Scientist: The target is a DUF3168 domain-containing protein from Enterobacteriaceae.

Target sequence: MTPPMADRVRSMLVSAGLTTAFTCQSFFWDDSGNKSEAFMVFKPAGGGILRQDEGGTYMVQLDVISAINEDRKANTAAMSIIDYVQANPIADPCIGYIESYGMPQPMLTAEGRAVFSLRFRCVYGE

Starting minibinder: SRKEVERLIREGVKAFKKSPKAREEWFKKIKKEFKKYAKKYGQREARRVFYHIMKAVYRDASQ

Predicted starting complex, target first:
Amino acid sequence: MTPPMADRVRSMLVSAGLTTAFTCQSFFWDDSGNKSEAFMVFKPAGGGILRQDEGGTYMVQLDVISAINEDRKANTAAMSIIDYVQANPIADPCIGYIESYGMPQPMLTAEGRAVFSLRFRCVYGE
Amino acid sequence: SRKEVERLIREGVKAFKKSPKAREEWFKKIKKEFKKYAKKYGQREARRVFYHIMKAVYRDASQ
Repeated sequence: MTPPMADRVRSMLVSAGLTTAFTCQSFFWDDSGNKSEAFMVFKPAGGGILRQDEGGTYMVQLDVISAINEDRKANTAAMSIIDYVQANPIADPCIGYIESYGMPQPMLTAEGRAVFSLRFRCVYGE
Repeated sequence: SRKEVERLIREGVKAFKKSPKAREEWFKKIKKEFKKYAKKYGQREARRVFYHIMKAVYRDASQ
């Protein structure tokens, strides 16, 4: 059974050491309530289009969610991930090719956490 | 360098159809080729070229 693309992207970034200060979660953010805990949530980005003449394309969203008052650390982590993906678009056979697209736009939660939403385009042929 | 791109695609398709081990070896090679290309021509151009290579390999290997 092939893992969802969001989990493949999660595995790639964990292996690259880009997630170490963050609690990684899949699909839905589960806020512990701990103000010092930061999160990375990997989920499918809706609207992906399968183009049969170009192989499969899959969209993944990563929400980098700061601890309270630690928006700069979350921003730095998000930018490091974008830089890594853009410099290393050849992932592994399960992802194939990965590319960051769009500009992250920060948002605030009701608790005052910064959220940086990153989007990736993945090519796969499974 | 169109010949080199075509060669990389052909080798990738062959490797993908042969075995998981051959596919992994090709991936190690293509990662190195991307870095070399990016150093010479810039990261943006390398991404455009290697996006094409990867799309072609995945498409043709599934045939």

Colleague: All structures and binding outcomes here are predicted from modeled complexes, not measured.

Scientist: Is binding to the target enhanced by the binder change I30L?

Colleague: Yes, predicted binding is greatly enhanced. On the binder's second helix, isoleucine only grazes target I90, whereas leucine settles against it. Leucine's shape probably suits this hydrophobic contact better, outweighing a lost hydrogen bond from binder Y58 to the backbone of target P93. This candidate becomes the parent sequence.

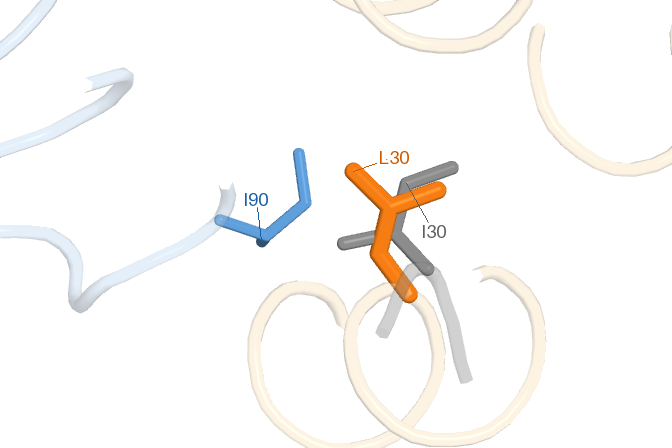
I30L beside target I90, with the old side chain gray, the new one orange and target residues blue. Only one of the repeated predictions is pictured each time, with dashes for its possible hydrogen bonds; the text counts only contacts that most of the models share.

Scientist: Would Y51W help or hurt the interaction?

Colleague: It is predicted to hurt, so the parent sequence stays. On the third helix, tyrosine lies against target Y97 and V123 and hydrogen-bonds to target E54. Tryptophan keeps that packing and reaches target R121, but gives up the hydrogen bond, which the extra bulk may not repay.

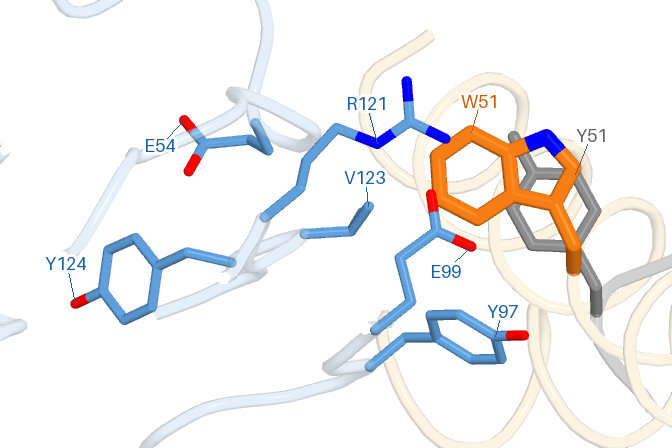
Y51W with target E54, Y97, R121 and V123.

Scientist: Should the combination of F27H, Q43R and K55E be avoided?

Colleague: Yes, predicted binding drops sharply. Binder H27 keeps phenylalanine's contacts and hydrogen-bonds to the backbone of target A91, while binder K31 loses its hold there. Binder R43 adds a salt bridge to target D83, and K55E removes a faint contact with target D53. The new polar contacts seem insufficient, but no single change can be blamed.

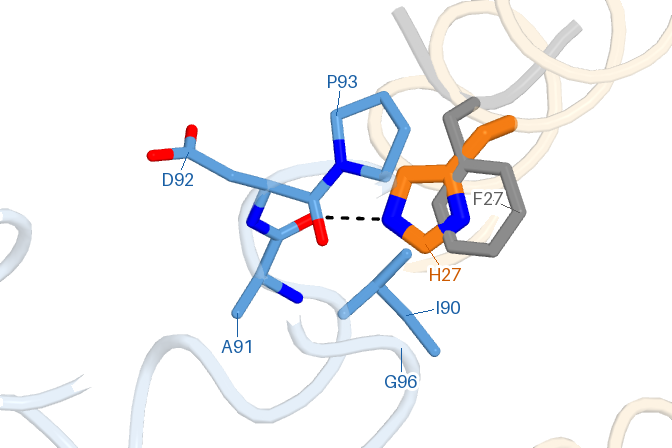
F27H with target I90, A91, D92, P93 and G96.

Scientist: Is the F34L candidate a weaker or stronger partner for the target?

Colleague: Much weaker, the prediction suggests. Phenylalanine on the second helix rests against target P89 and I90. With leucine, the binder has no reliably modeled placement, so I can only infer that the smaller side chain covers this loop poorly.

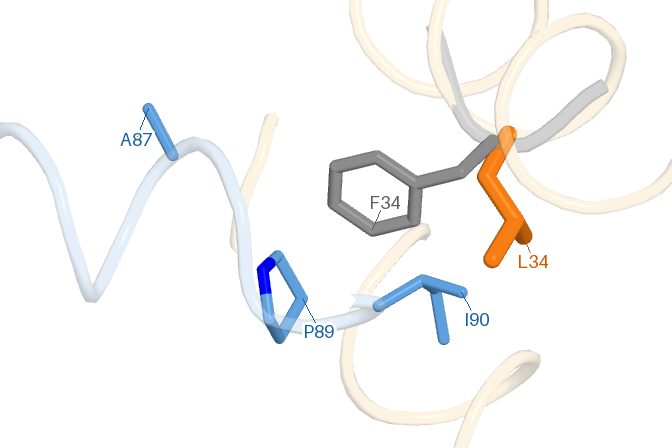
F34L laid onto the parent sequence's pose, near target A87, P89 and I90.

Scientist: Is the candidate with F34S, R47W and M54I a poorer binder than the parent sequence?

Colleague: Yes, it is predicted to be far poorer. The changes replace the F34 ring, an arginine that hydrogen-bonds to the backbone of target Q86, and a methionine touching target I90, G96 and Y97. The new pose is too uncertain to show what the replacements do.

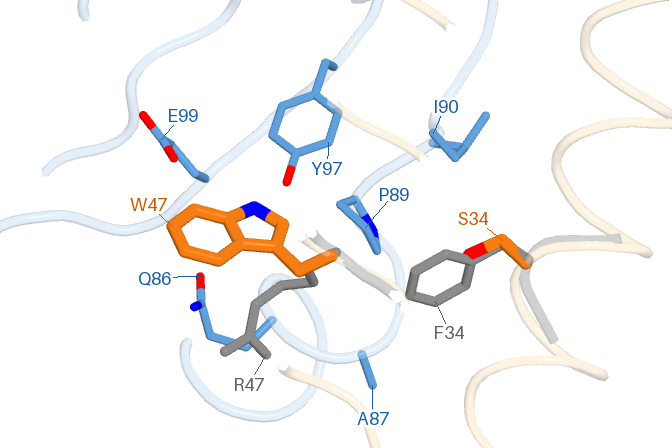
R47W and F34S laid onto the parent sequence's pose, near target Q86, P89, I90 and Y97.

Scientist: Is binding enhanced by K31Q, Q43K and Y51F together?

Colleague: No, predicted binding is diminished. Binder position 31 shifts its hydrogen bond from the backbone of target A91 to that of I90, and position 43 leaves target A87. Binder F51 still meets target Y97 and V123 but lacks the hydroxyl for bonding to target E54. Any of these could contribute.

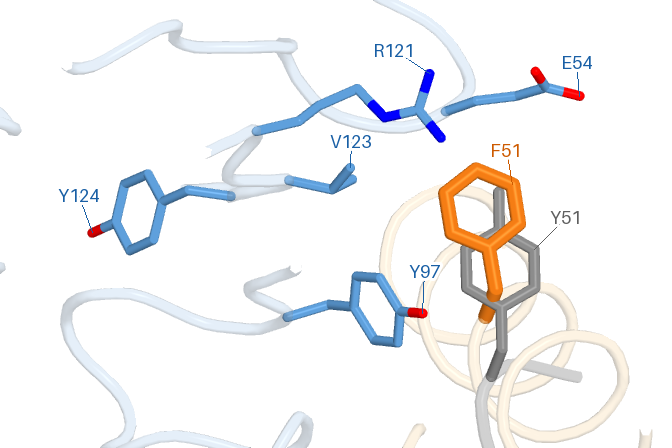
Y51F with target E54, Y97 and V123.

Scientist: Would F34W help or hurt?

Colleague: Hurt, and badly, according to the prediction. Tryptophan contacts target P89 and I90 as phenylalanine does, but binder Q43 loses target A87. The larger ring may disturb the neighboring fit.

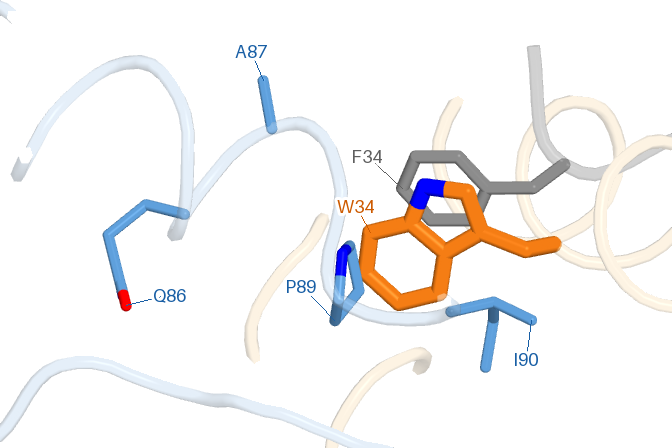
F34W with target A87, P89 and I90.

Scientist: Should E24A be avoided?

Colleague: No, it boosts predicted binding and joins I30L in the parent sequence. At this second-helix position, both side chains merely brush target P93. Elsewhere, binder Y58 gains a hydrogen bond to the backbone of target V123, while binder K31 loses its bond to target A91. These contacts don't clearly explain the gain.

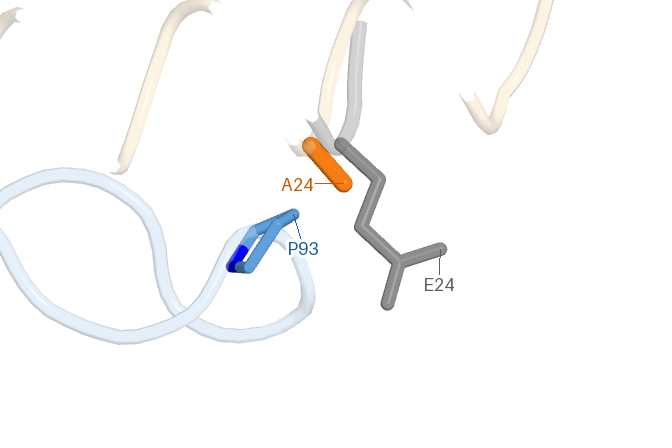
E24A beside target P93.

Scientist: Do F27T, Y51I and S62H make a weaker or stronger partner?

Colleague: Weaker, it appears from the modeling. Binder F27 spans target I90, D92, P93 and G96, whereas threonine hardly reaches the first two. Binder I51 keeps target Y97 but loses V123, and binder position 62 makes no lasting contact either way. Removing the aromatic rings plausibly costs packing, though their effects aren't separated here.

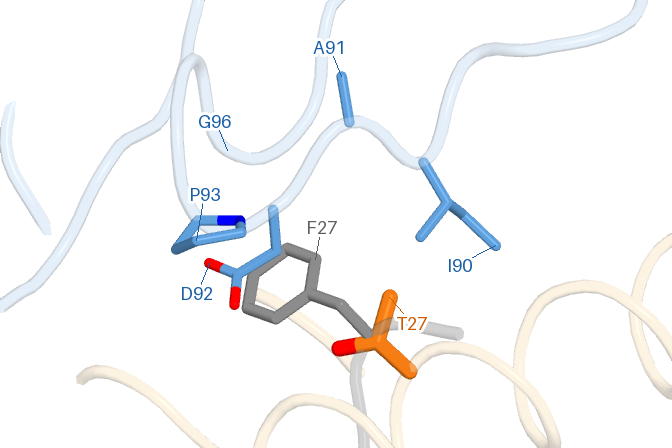
F27T with target I90, D92, P93 and G96.

Scientist: Is the candidate with F16Q, W26F and Y51K a poorer binder than the parent sequence?

Colleague: No, it is predicted to be a better binder, and all three changes carry forward. On the first helix, F16Q turns a glancing contact into hydrogen bonds with the backbone of target G125 and E126. Binder position 26 has no stable contact before or after. Binder K51 loses target V123 but keeps Y97 and forms a salt bridge with target E99, despite the positive target R121 nearby. Either polar gain could help, but neither is isolated here.

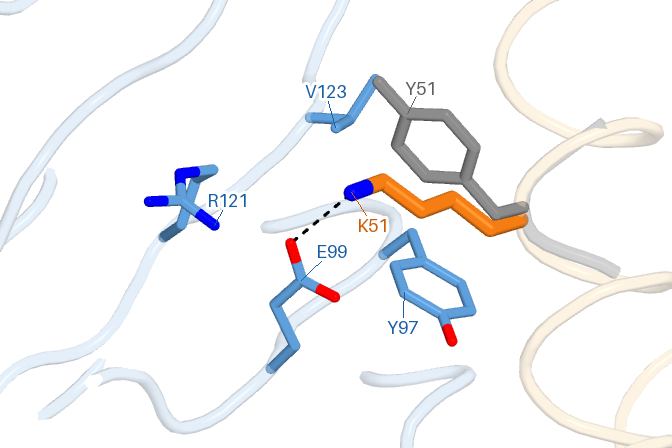
Y51K with target Y97, E99, R121 and V123.

Scientist: Is binding enhanced by F27I?

Colleague: No, it is diminished in the prediction. Isoleucine retains target I90 and P93 but loses A91, D92 and G96. A broad, flat ring apparently covers this loop better than a compact, branched side chain.

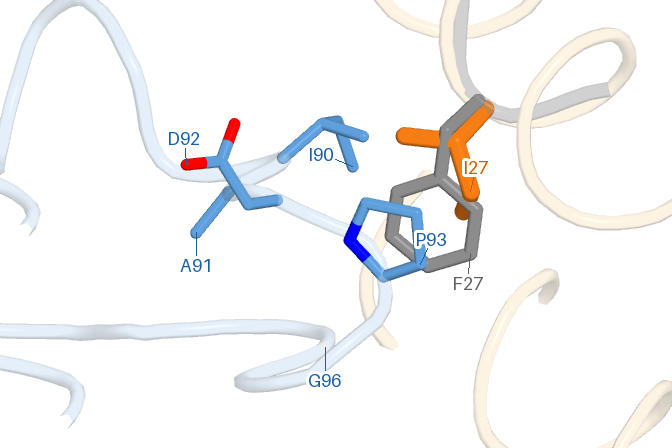
F27I with target I90, A91, D92, P93 and G96.

Scientist: Would L30I, K51F and Y58L together help or hurt?

Colleague: They are expected to hurt a great deal. Binder I30 still touches target I90, and binder L58 keeps tyrosine's contacts with target V123, Y124 and G125. However, K51F removes the salt bridge to target E99, and L30I reverses an earlier favorable change. Both are plausible causes, and Y58L may contribute too.

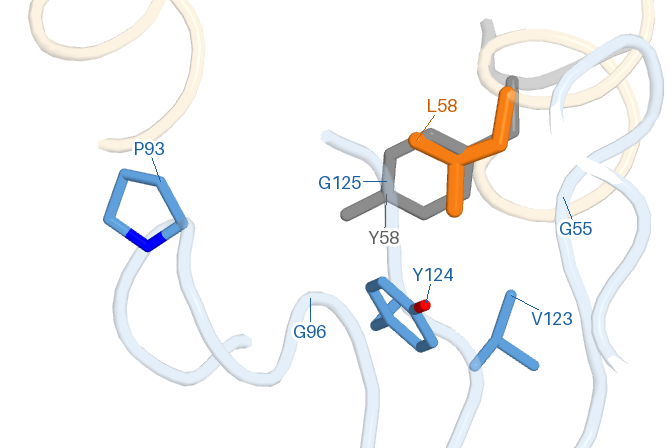
Y58L with target V123, Y124 and G125.

Scientist: Should F34M be avoided?

Colleague: Yes, predicted binding falls steeply. Phenylalanine sits against target P89, while the methionine candidate cannot be placed with confidence. Together with the leucine and tryptophan results, this suggests that the site needs a particular size and shape as well as hydrophobicity.

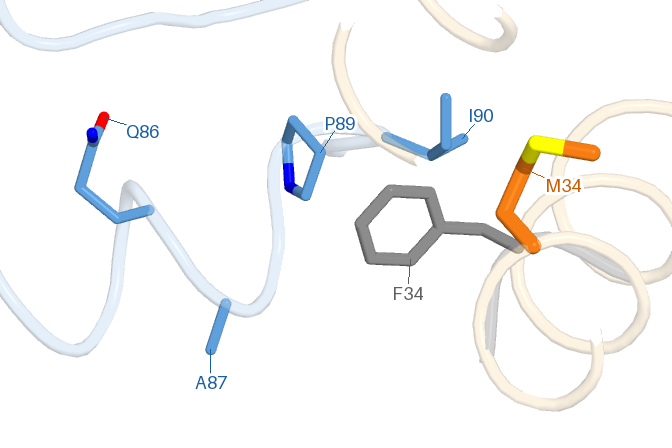
F34M laid onto the parent sequence's pose, near target P89 and I90.

Scientist: Is the candidate with A24I, F27L and F50W a weaker or stronger partner?

Colleague: Far weaker, by prediction. Binder I24 makes fuller contact with target P93, and binder W50 meets target I90 as phenylalanine does, but binder L27 keeps only target I90 and P93. Binder R47 rearranges its hydrogen bonds, and binder K35 loses its bond to target N88. Reduced loop coverage may be part of the cause.

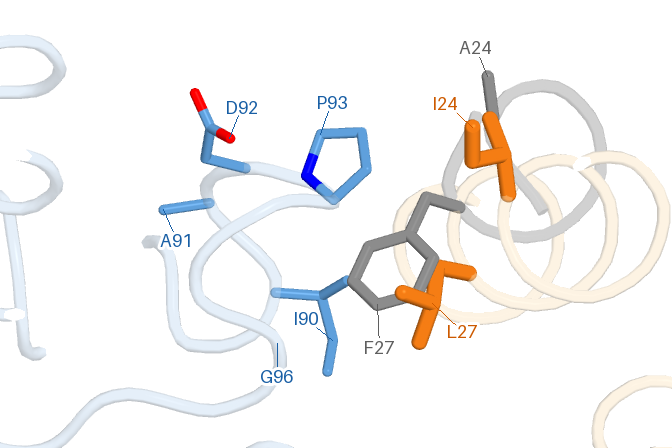
F27L and A24I with target I90, A91, D92, P93 and G96.

Scientist: Is the F27R candidate a poorer binder than the parent sequence?

Colleague: Yes, its computed binding is poorer. Of phenylalanine's contacts along the target loop, arginine retains only P93. A flexible, charged side chain seems a poor substitute for the nonpolar ring.

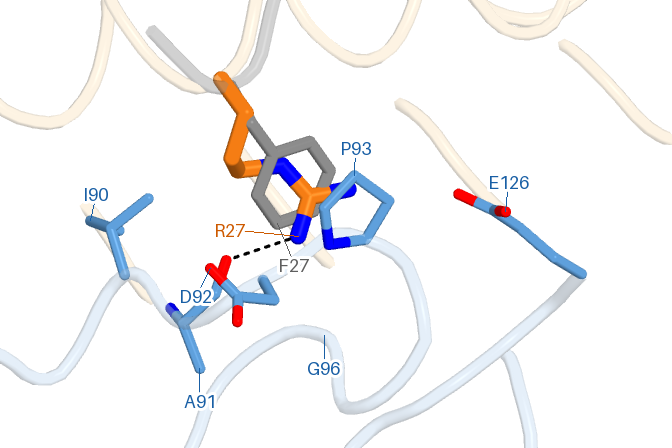
F27R with target I90, D92, P93 and E126.

Scientist: Is binding enhanced by K51V?

Colleague: No, predicted binding is greatly diminished. Valine still touches target Y97 but cannot form the salt bridge with target E99. Binder K35, Q43 and R47 also lose contacts. This single change supports a role for lysine's reach and charge, though the other losses may matter too.

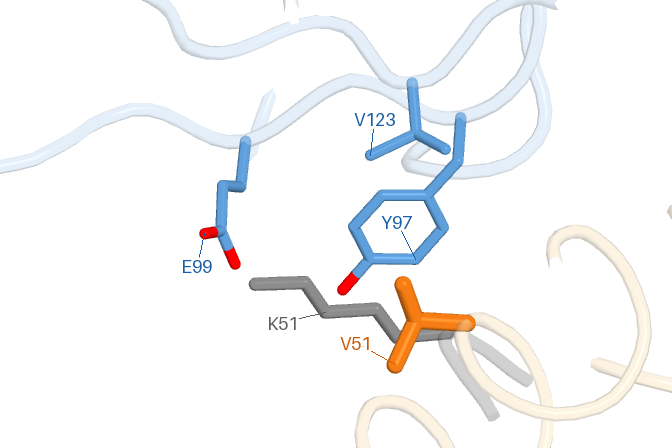
K51V with target Y97, E99 and V123.

Scientist: Which design comes out best overall?

Colleague: The one carrying I30L, E24A, F16Q, W26F and Y51K. It is predicted to bind far better than the starting design, with a confidently modeled interface.

Final sequence: SRKEVERLIREGVKAQKKSPKARAEFFKKLKKEFKKYAKKYGQREARRVFKHIMKAVYRDASQ

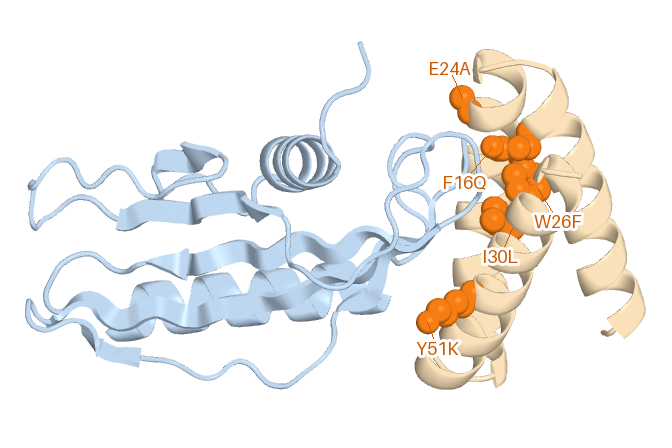
The final complex, with the target pale blue, the binder pale orange and side chains that differ from the start as orange spheres.

Scientist: What does this target want from a binder?

Colleague: The predictions favor closely fitted nonpolar side chains along the target loop from P89 to G96: phenylalanine at binder positions 27 and 34, and leucine at 30. They also favor lysine at binder position 51, reaching target Y97 and E99, and alanine over glutamate at binder position 24. Binder Q16 bonds to the target's terminal backbone, although its benefit isn't isolated. Binder K35 and R47 supply further hydrogen bonds and F50, M54 and Y58 add packing, but none is changed alone.

The predictions argue against smaller or larger replacements for binder F34, aliphatic or charged replacements for F27, and valine or tryptophan at 51.